The target is a DUF192 domain-containing protein from the Parcubacteria group.

Target sequence: MKKILFLILLMSLTACTTADKNFVDINNKRIQVEVVDTAEAQYRGLSNRENLCQDCGMLFVFGDKQMRTFVMRDMKFSLDIIWIDEDKIIKIDKSLLPEGPDPINKYSSKEPVDYVLEVEAGFADKNNIKIGDEVNF

Starting nanobody, numbered sequentially along the chain: QVQLVESGGGLVQAGGSLRLSCAASGSNFILATMGWYRQAPGKQRELVATINGARRTNYADSVKGRFTISRDNAKNTVYLQMNSLKPEDTAVYYCRHSYKVNGETYDYWGQGTQVTVSS

A model of the two together, with the target as the first chain:
């Protein structure tokens, strides 16, 4: 019985480890992304997380293009916010400071967007990511 | 690598319906543009429908109103619901996974599934 259970668990682990990663490329830099496409996941965002892994981010996927407003609710680290219209970066807000449960600072796309990428603060500068750059996916 | 396996093809009478499925494995399913293409004997492969990561769709004029593309990201599966089928819909149907890396598009194709619509 124990040997059969171990074999089943091993086969399950190998099936799951390589198939489901998501990434985008900007300026030849690969960014592994956690994709959030539900209202609940988008509201939560990166709140209460200690950090992001190296070259990691969160990609917000919206079904429509709208002007969007983000806040730094319950954040523990600073972010860069990269605003994306289809495949083009149209705005970057850099080094946004953490806020608590009732944030007062609001950051707007100023234009309609369908994707937003959050990365650790300084990422855009480190990788020479600029407005007008293409997001590859 | 991405692997695509189509299913759901077969023989159907005109006016009937079929649902094709494409099971995908590998990276980037959620963000990839998925699509269905078809190739009839002696003809070039042609677009049928696409759906991107934001669920925006595009259809060939010949299938608008009759075919519906959808995706289930939890199952890594793309569907093509084909209604009001016509003999001219007879073809091999291929699933496509399209993803851009560093300005270049990389395409993966399934093996194809035969759809035959009899009059």

All structures and binding changes here are computed predictions, not measurements.

## Trial 1: Position 29

For F29M, the predicted affinity is flagged as sharply down. The binder's Phe29, in CDR1, only grazes target Asn22, yet the methionine variant cannot be placed reliably on the target. The ring may support the loop's shape, a role its target contacts would not reveal. The starting design remains the incumbent.

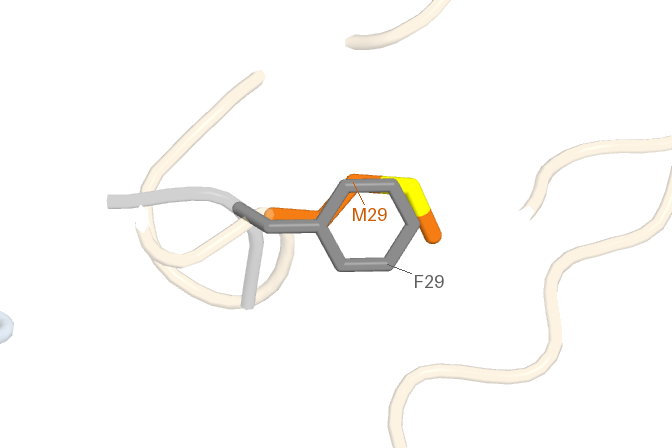
F29M overlaid on the earlier pose, with the old side chain gray, the new one orange, and no target residue (otherwise blue) near enough to draw. In every panel, a dashed line is a polar contact in that particular model; the discussion ignores those that don't recur across predictions.

## Trial 2: Position 102

With N102S, the binder's predicted affinity for the target falls. Asn102 in CDR3 rests against target Asn28, and the shorter serine trades that packing for a hydrogen bond. Binder Tyr99 also loses its hydrogen bond to the backbone of target Phe23. The new bond apparently does not repay these losses.

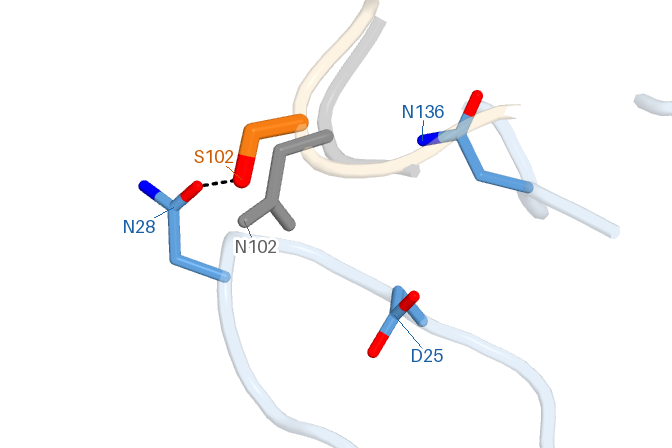
N102S beside target Asp25, Asn28 and Asn136.

## Trial 3: Positions 56 and 100

Per the model, R56K+K100Y probably impairs recognition of the target severely. In the incumbent, Arg56 in CDR2 packs against target Asp114 and forms a salt bridge with it, while Lys100 in CDR3 pairs with target Glu134 and contacts Asn136 and Phe137. The variant has no dependable pose. Losing arginine's broad charged group or the charge at 100 could each contribute.

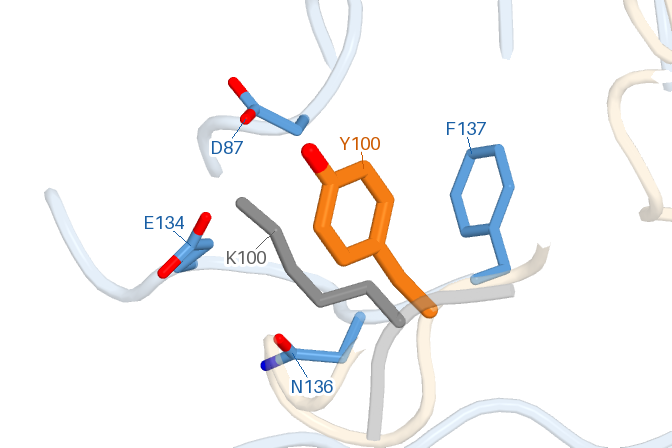
K100Y overlaid on the earlier pose, near target Glu134, Asn136 and Phe137.

## Trial 4: Position 52

With N52H, modelled binding weakens greatly. Asn52 in CDR2 brushes target Tyr115, whereas histidine holds no steady contact. Binder Ala54 gains packing and a backbone hydrogen bond with Tyr115, but binder Arg56 stops packing against target Asp114, and binder Tyr99 loses its bond to target Phe23. The larger ring may shift how the binder sits.

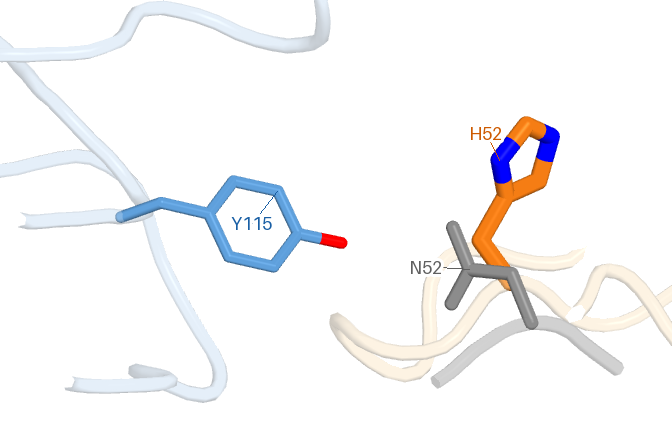
N52H beside target Tyr115.

## Trial 5: Positions 28 and 53

For N28Q+G53S, the affinity prediction points up, and the variant becomes the incumbent. Binder Gly53 only skims target Val61, while serine adds a hydroxyl and a hydrogen bond to target Tyr115. Binder Asn28 bonds to the backbone of target Lys21 and Phe23, which glutamine here touches only lightly.

Binder Arg56 moves its packing from target Asp114 to Glu86, near the like-charged Lys65, and binder Tyr99 loses its bond to target Phe23 and its packing against Phe137. The serine's bond is a plausible source of the gain, but neither change is tested alone.

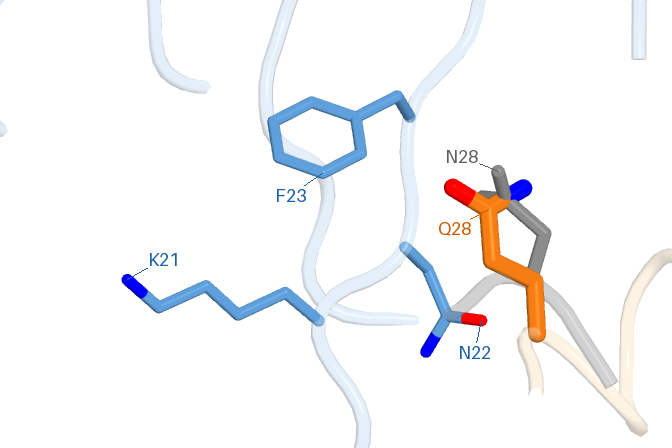
N28Q beside target Lys21, Asn22 and Phe23.

## Trial 6: Position 30

With I30M, the computed affinity for the target rises, and the change is carried forward. Ile30 in CDR1 lies against target Val35. Methionine keeps that contact and adds packing and a backbone hydrogen bond with target Asn22. Binder Gln28 gains a backbone bond to target Lys21, although binder Arg56 leaves target Glu86. A flexible, unbranched side chain may let CDR1 settle closer.

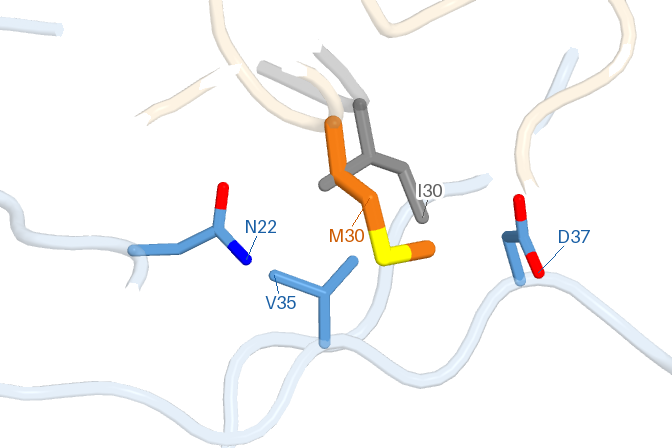
I30M beside target Asn22, Val35 and Asp37.

## Trial 7: Positions 29 and 100

According to the model, F29Y+K100N likely does major harm to recognition, and no reliable complex emerges. The incumbent's Phe29 hardly meets target Asn22, and its Lys100 packs against target Asn136. An added hydroxyl could disturb CDR1, or the shorter asparagine could lose that packing. The two effects cannot be separated.

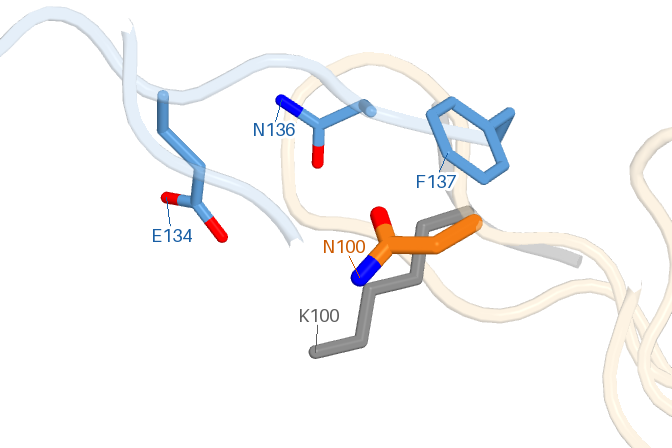
K100N overlaid on the earlier pose, near target Glu134, Asn136 and Phe137.

## Trial 8: Positions 100 and 103

With K100F+G103N, binding is predicted to weaken sharply. Both binder positions engage target Asn136 in the incumbent, Lys100 by packing and Gly103 through a backbone hydrogen bond. A rigid, nonpolar ring may suit this polar patch poorly, but the variant's placement is uncertain and this trial isolates neither change.

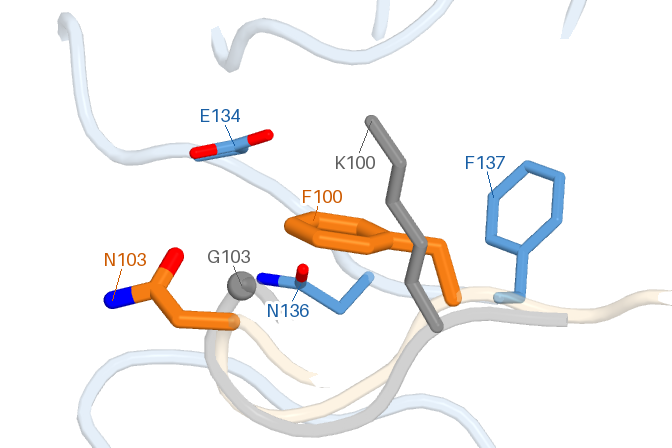
K100F+G103N overlaid on the earlier pose, near target Glu134, Asn136 and Phe137.

## Trial 9: Positions 26 and 29

For G26D+F29H, the predicted affinity is flagged as far down, with no trustworthy pose. Binder Gly26 and Phe29 make only glancing contact with target Asp20 and Asn22, respectively. The new aspartate might repel Asp20, or either change might reshape CDR1.

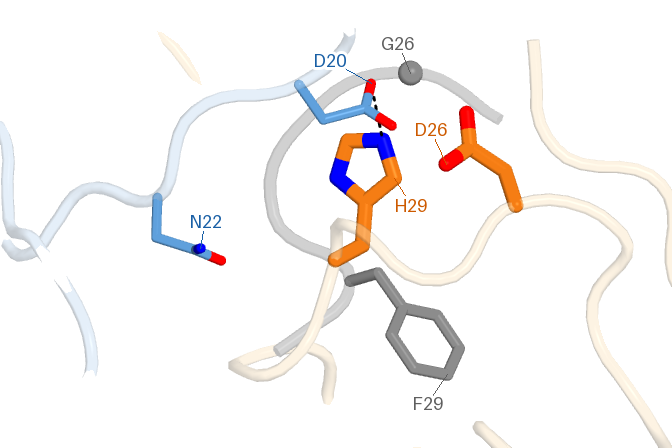
G26D+F29H near target Asp20 and Asn22.

## Trial 10: Positions 101 and 103

With V101P+G103N, the binder's expected affinity falls steeply. The incumbent's Val101 lightly touches target Asp25, Arg30 and Asn136, and its Gly103 bonds to Asn136. Proline restricts the backbone and removes an amide hydrogen, so it could distort CDR3, though there is no credible pose to check this against.

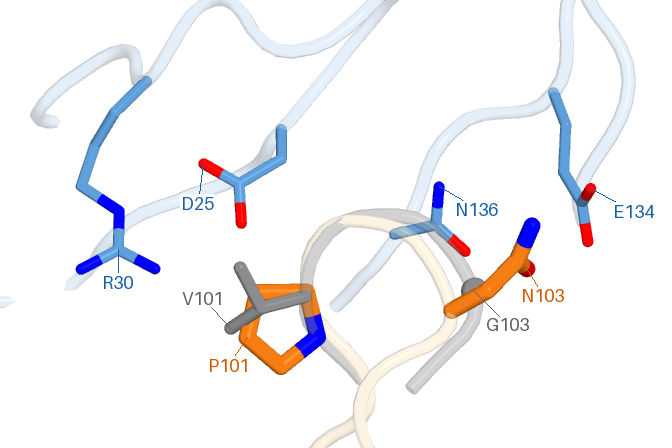
V101P+G103N near target Asp25, Arg30, Glu134 and Asn136.

## Trial 11: Position 28

Per the model, Q28D probably impairs recognition heavily, leaving the binding geometry unresolved. Binder Gln28 pairs backbone to backbone with target Lys21, bonds to the backbone of target Phe23 and packs against that residue. Aspartate is shorter and negatively charged, and its side chain cannot donate a hydrogen bond. Any of these differences could undermine the arrangement.

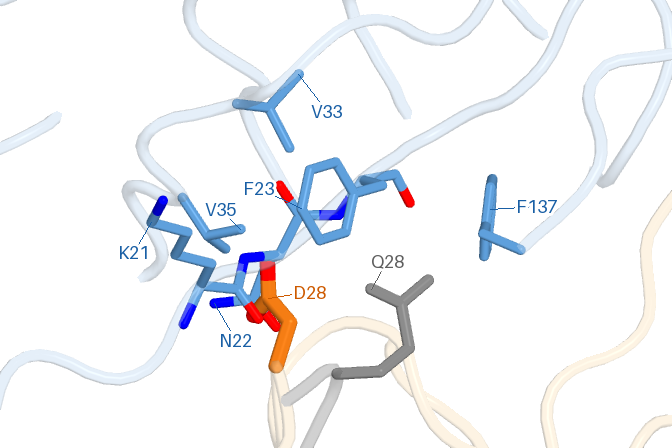
Q28D overlaid on the earlier pose, near target Lys21, Asn22 and Phe23.

## Trial 12: Positions 53 and 55

With S53W+R55Y, computed binding becomes far weaker, and the variant has no convincing placement. The changes remove binder Ser53's hydrogen bond to target Tyr115 and binder Arg55's salt bridge with target Asp37. Two bulky aromatics may also crowd CDR2, but neither can be blamed individually.

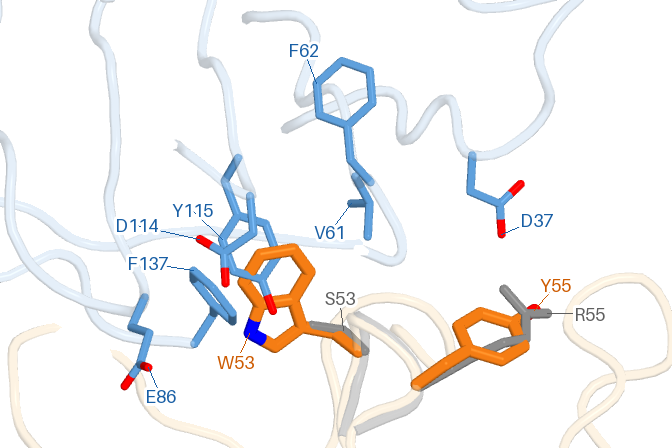
S53W+R55Y overlaid on the earlier pose, near target Asp37, Val61 and Tyr115.

## Trial 13: Position 100

For K100R, the affinity prediction points down. Like the binder's lysine, arginine packs against target Asn136, and it adds a salt bridge to target Glu134 that the incumbent lacks. Binder Tyr99 also gains packing against target Phe23. These contacts look favorable and do not explain the loss.

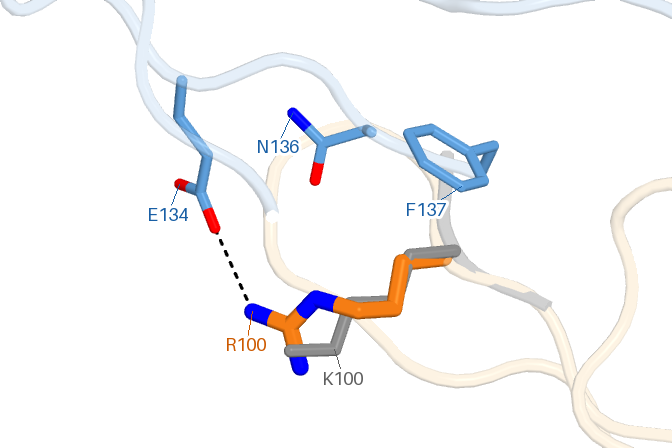
K100R beside target Glu134, Asn136 and Phe137.

## Trial 14: Position 58

With N58K, the modelled affinity for the target rises, making this variant the incumbent. Neither asparagine nor lysine at this CDR2 position contacts the target consistently. However, binder Arg56 no longer sits close to target Lys65, so the benefit may be indirect, through reduced repulsion between those positive charges.

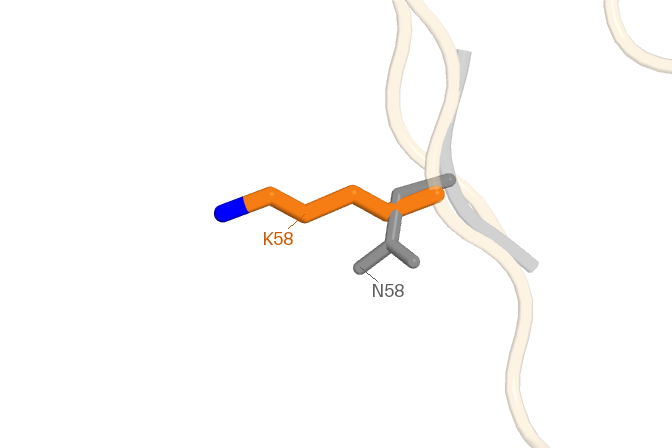
N58K, with no target residue near enough to draw.

## Trial 15: Positions 100 and 102

The model suggests that K100I+N102L greatly impairs recognition, and it finds no reliable pose. Binder Lys100 lies against target Asn136, while binder Asn102 now both packs against target Asn28 and hydrogen bonds to it. Two hydrocarbon side chains probably match these polar amides poorly, although their separate costs are unknown.

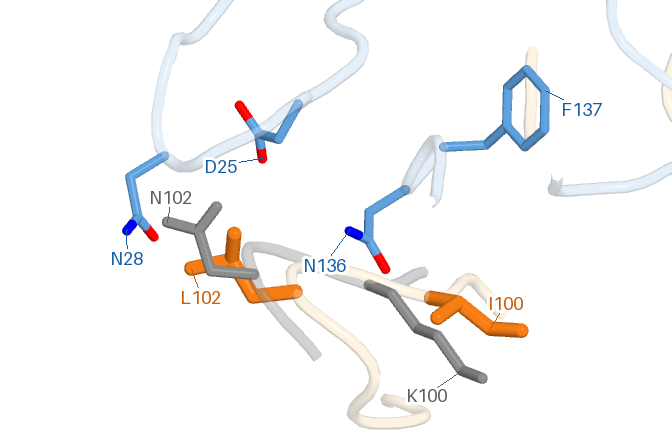
K100I+N102L near target Asp25, Asn28, Asn136 and Phe137.

## Trial 16: Position 102

With N102M, predicted binding weakens. Methionine packs against target Asp25 and Asn28 but gives up the hydrogen bond to the latter, while binder Lys100 regains its salt bridge with target Glu134. Taken with N102S, this suggests that asparagine fits because it can supply both packing and a hydrogen bond.

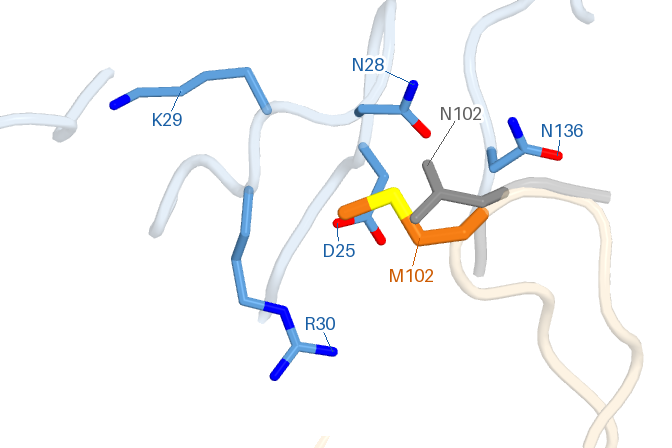
N102M beside target Asp25, Asn28 and Asn136.

## Trial 17: Position 103

For G103N, the predicted affinity reads about flat, and the incumbent keeps its glycine. Asparagine preserves the backbone hydrogen bond to target Asn136 and adds one from its side chain. Binder Asn102 gains a backbone bond there too, yet these additions bring no clear benefit. This tolerance points toward K100F and V101P as the likelier liabilities in the earlier pairs, although those preceded N58K.

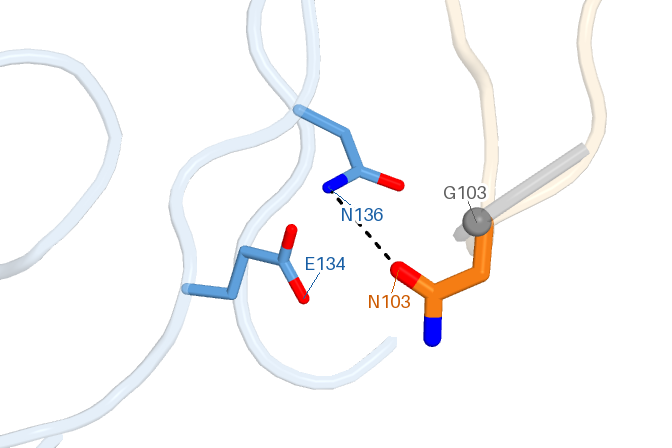
G103N beside target Glu134 and Asn136.

## Trial 18: Position 28

With Q28S, the binder's computed affinity falls a long way. Glutamine's bonds to target Lys21 and Phe23 give way to faint contacts with target Asp20, Lys21 and Asn22. Binder Met30 also loses its backbone bond to target Asn22, and new packing of binder Ala54 against target Tyr115 does not compensate. Like aspartate, serine seems to lack the reach and amide group that hold CDR1 in place.

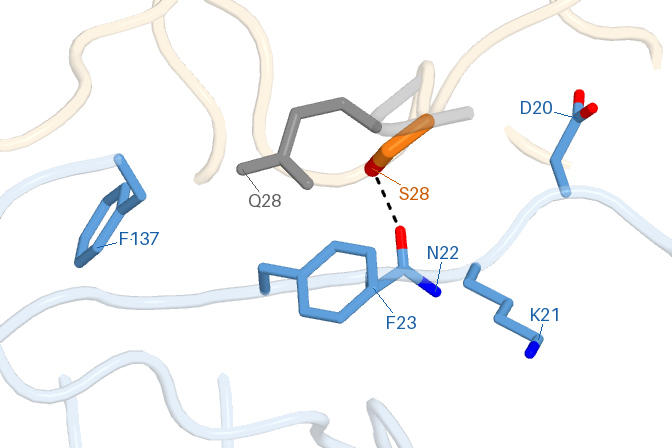
Q28S beside target Asp20, Lys21, Asn22 and Phe23.

## The resulting design and what the target favors

The best design carries N28Q+I30M+G53S+N58K. It is predicted to bind far better than the start, with a confidently modelled interface.

Final sequence: QVQLVESGGGLVQAGGSLRLSCAASGSQFMLATMGWYRQAPGKQRELVATINSARRTKYADSVKGRFTISRDNAKNTVYLQMNSLKPEDTAVYYCRHSYKVNGETYDYWGQGTQVTVSS

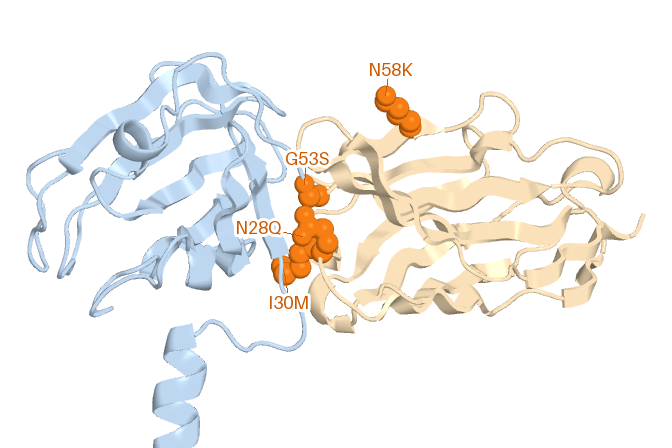
The final complex, with the target pale blue, the binder pale orange and the side chains that differ from the start as orange spheres.

The predictions favor a CDR1 that hydrogen bonds along target Lys21 to Phe23 and covers the neighboring hydrophobic surface. That means an amide side chain at binder position 28, methionine at 30 against target Val35, and the unvaried Leu31 against target Val35, Leu59 and Phe137. Binder Phe29 is worth keeping despite its slight contact.

In CDR2, they favor a small hydrogen-bonding residue at 53, which joins the Ala54 backbone in engaging target Tyr115. The preferred loop also keeps Asn52 and Arg55, pairs Arg56 with target Asp114, and has lysine at 58. Framework Asn73 adds a hydrogen bond to target Asp37. In CDR3, the favored residues are Lys100 and Gly103 against target Asn136, with asparagine tolerated at 103, and Asn102 against target Asn28.

The predictions argue against aspartate or serine at binder position 28, histidine at 52, paired aromatics at 53 and 55, and hydrophobic replacements along the polar CDR3 contact, though most of those were tested only in pairs. Even the conservative K100R and N102S lower predicted affinity, so a new salt bridge or hydrogen bond is not reason enough to keep a change.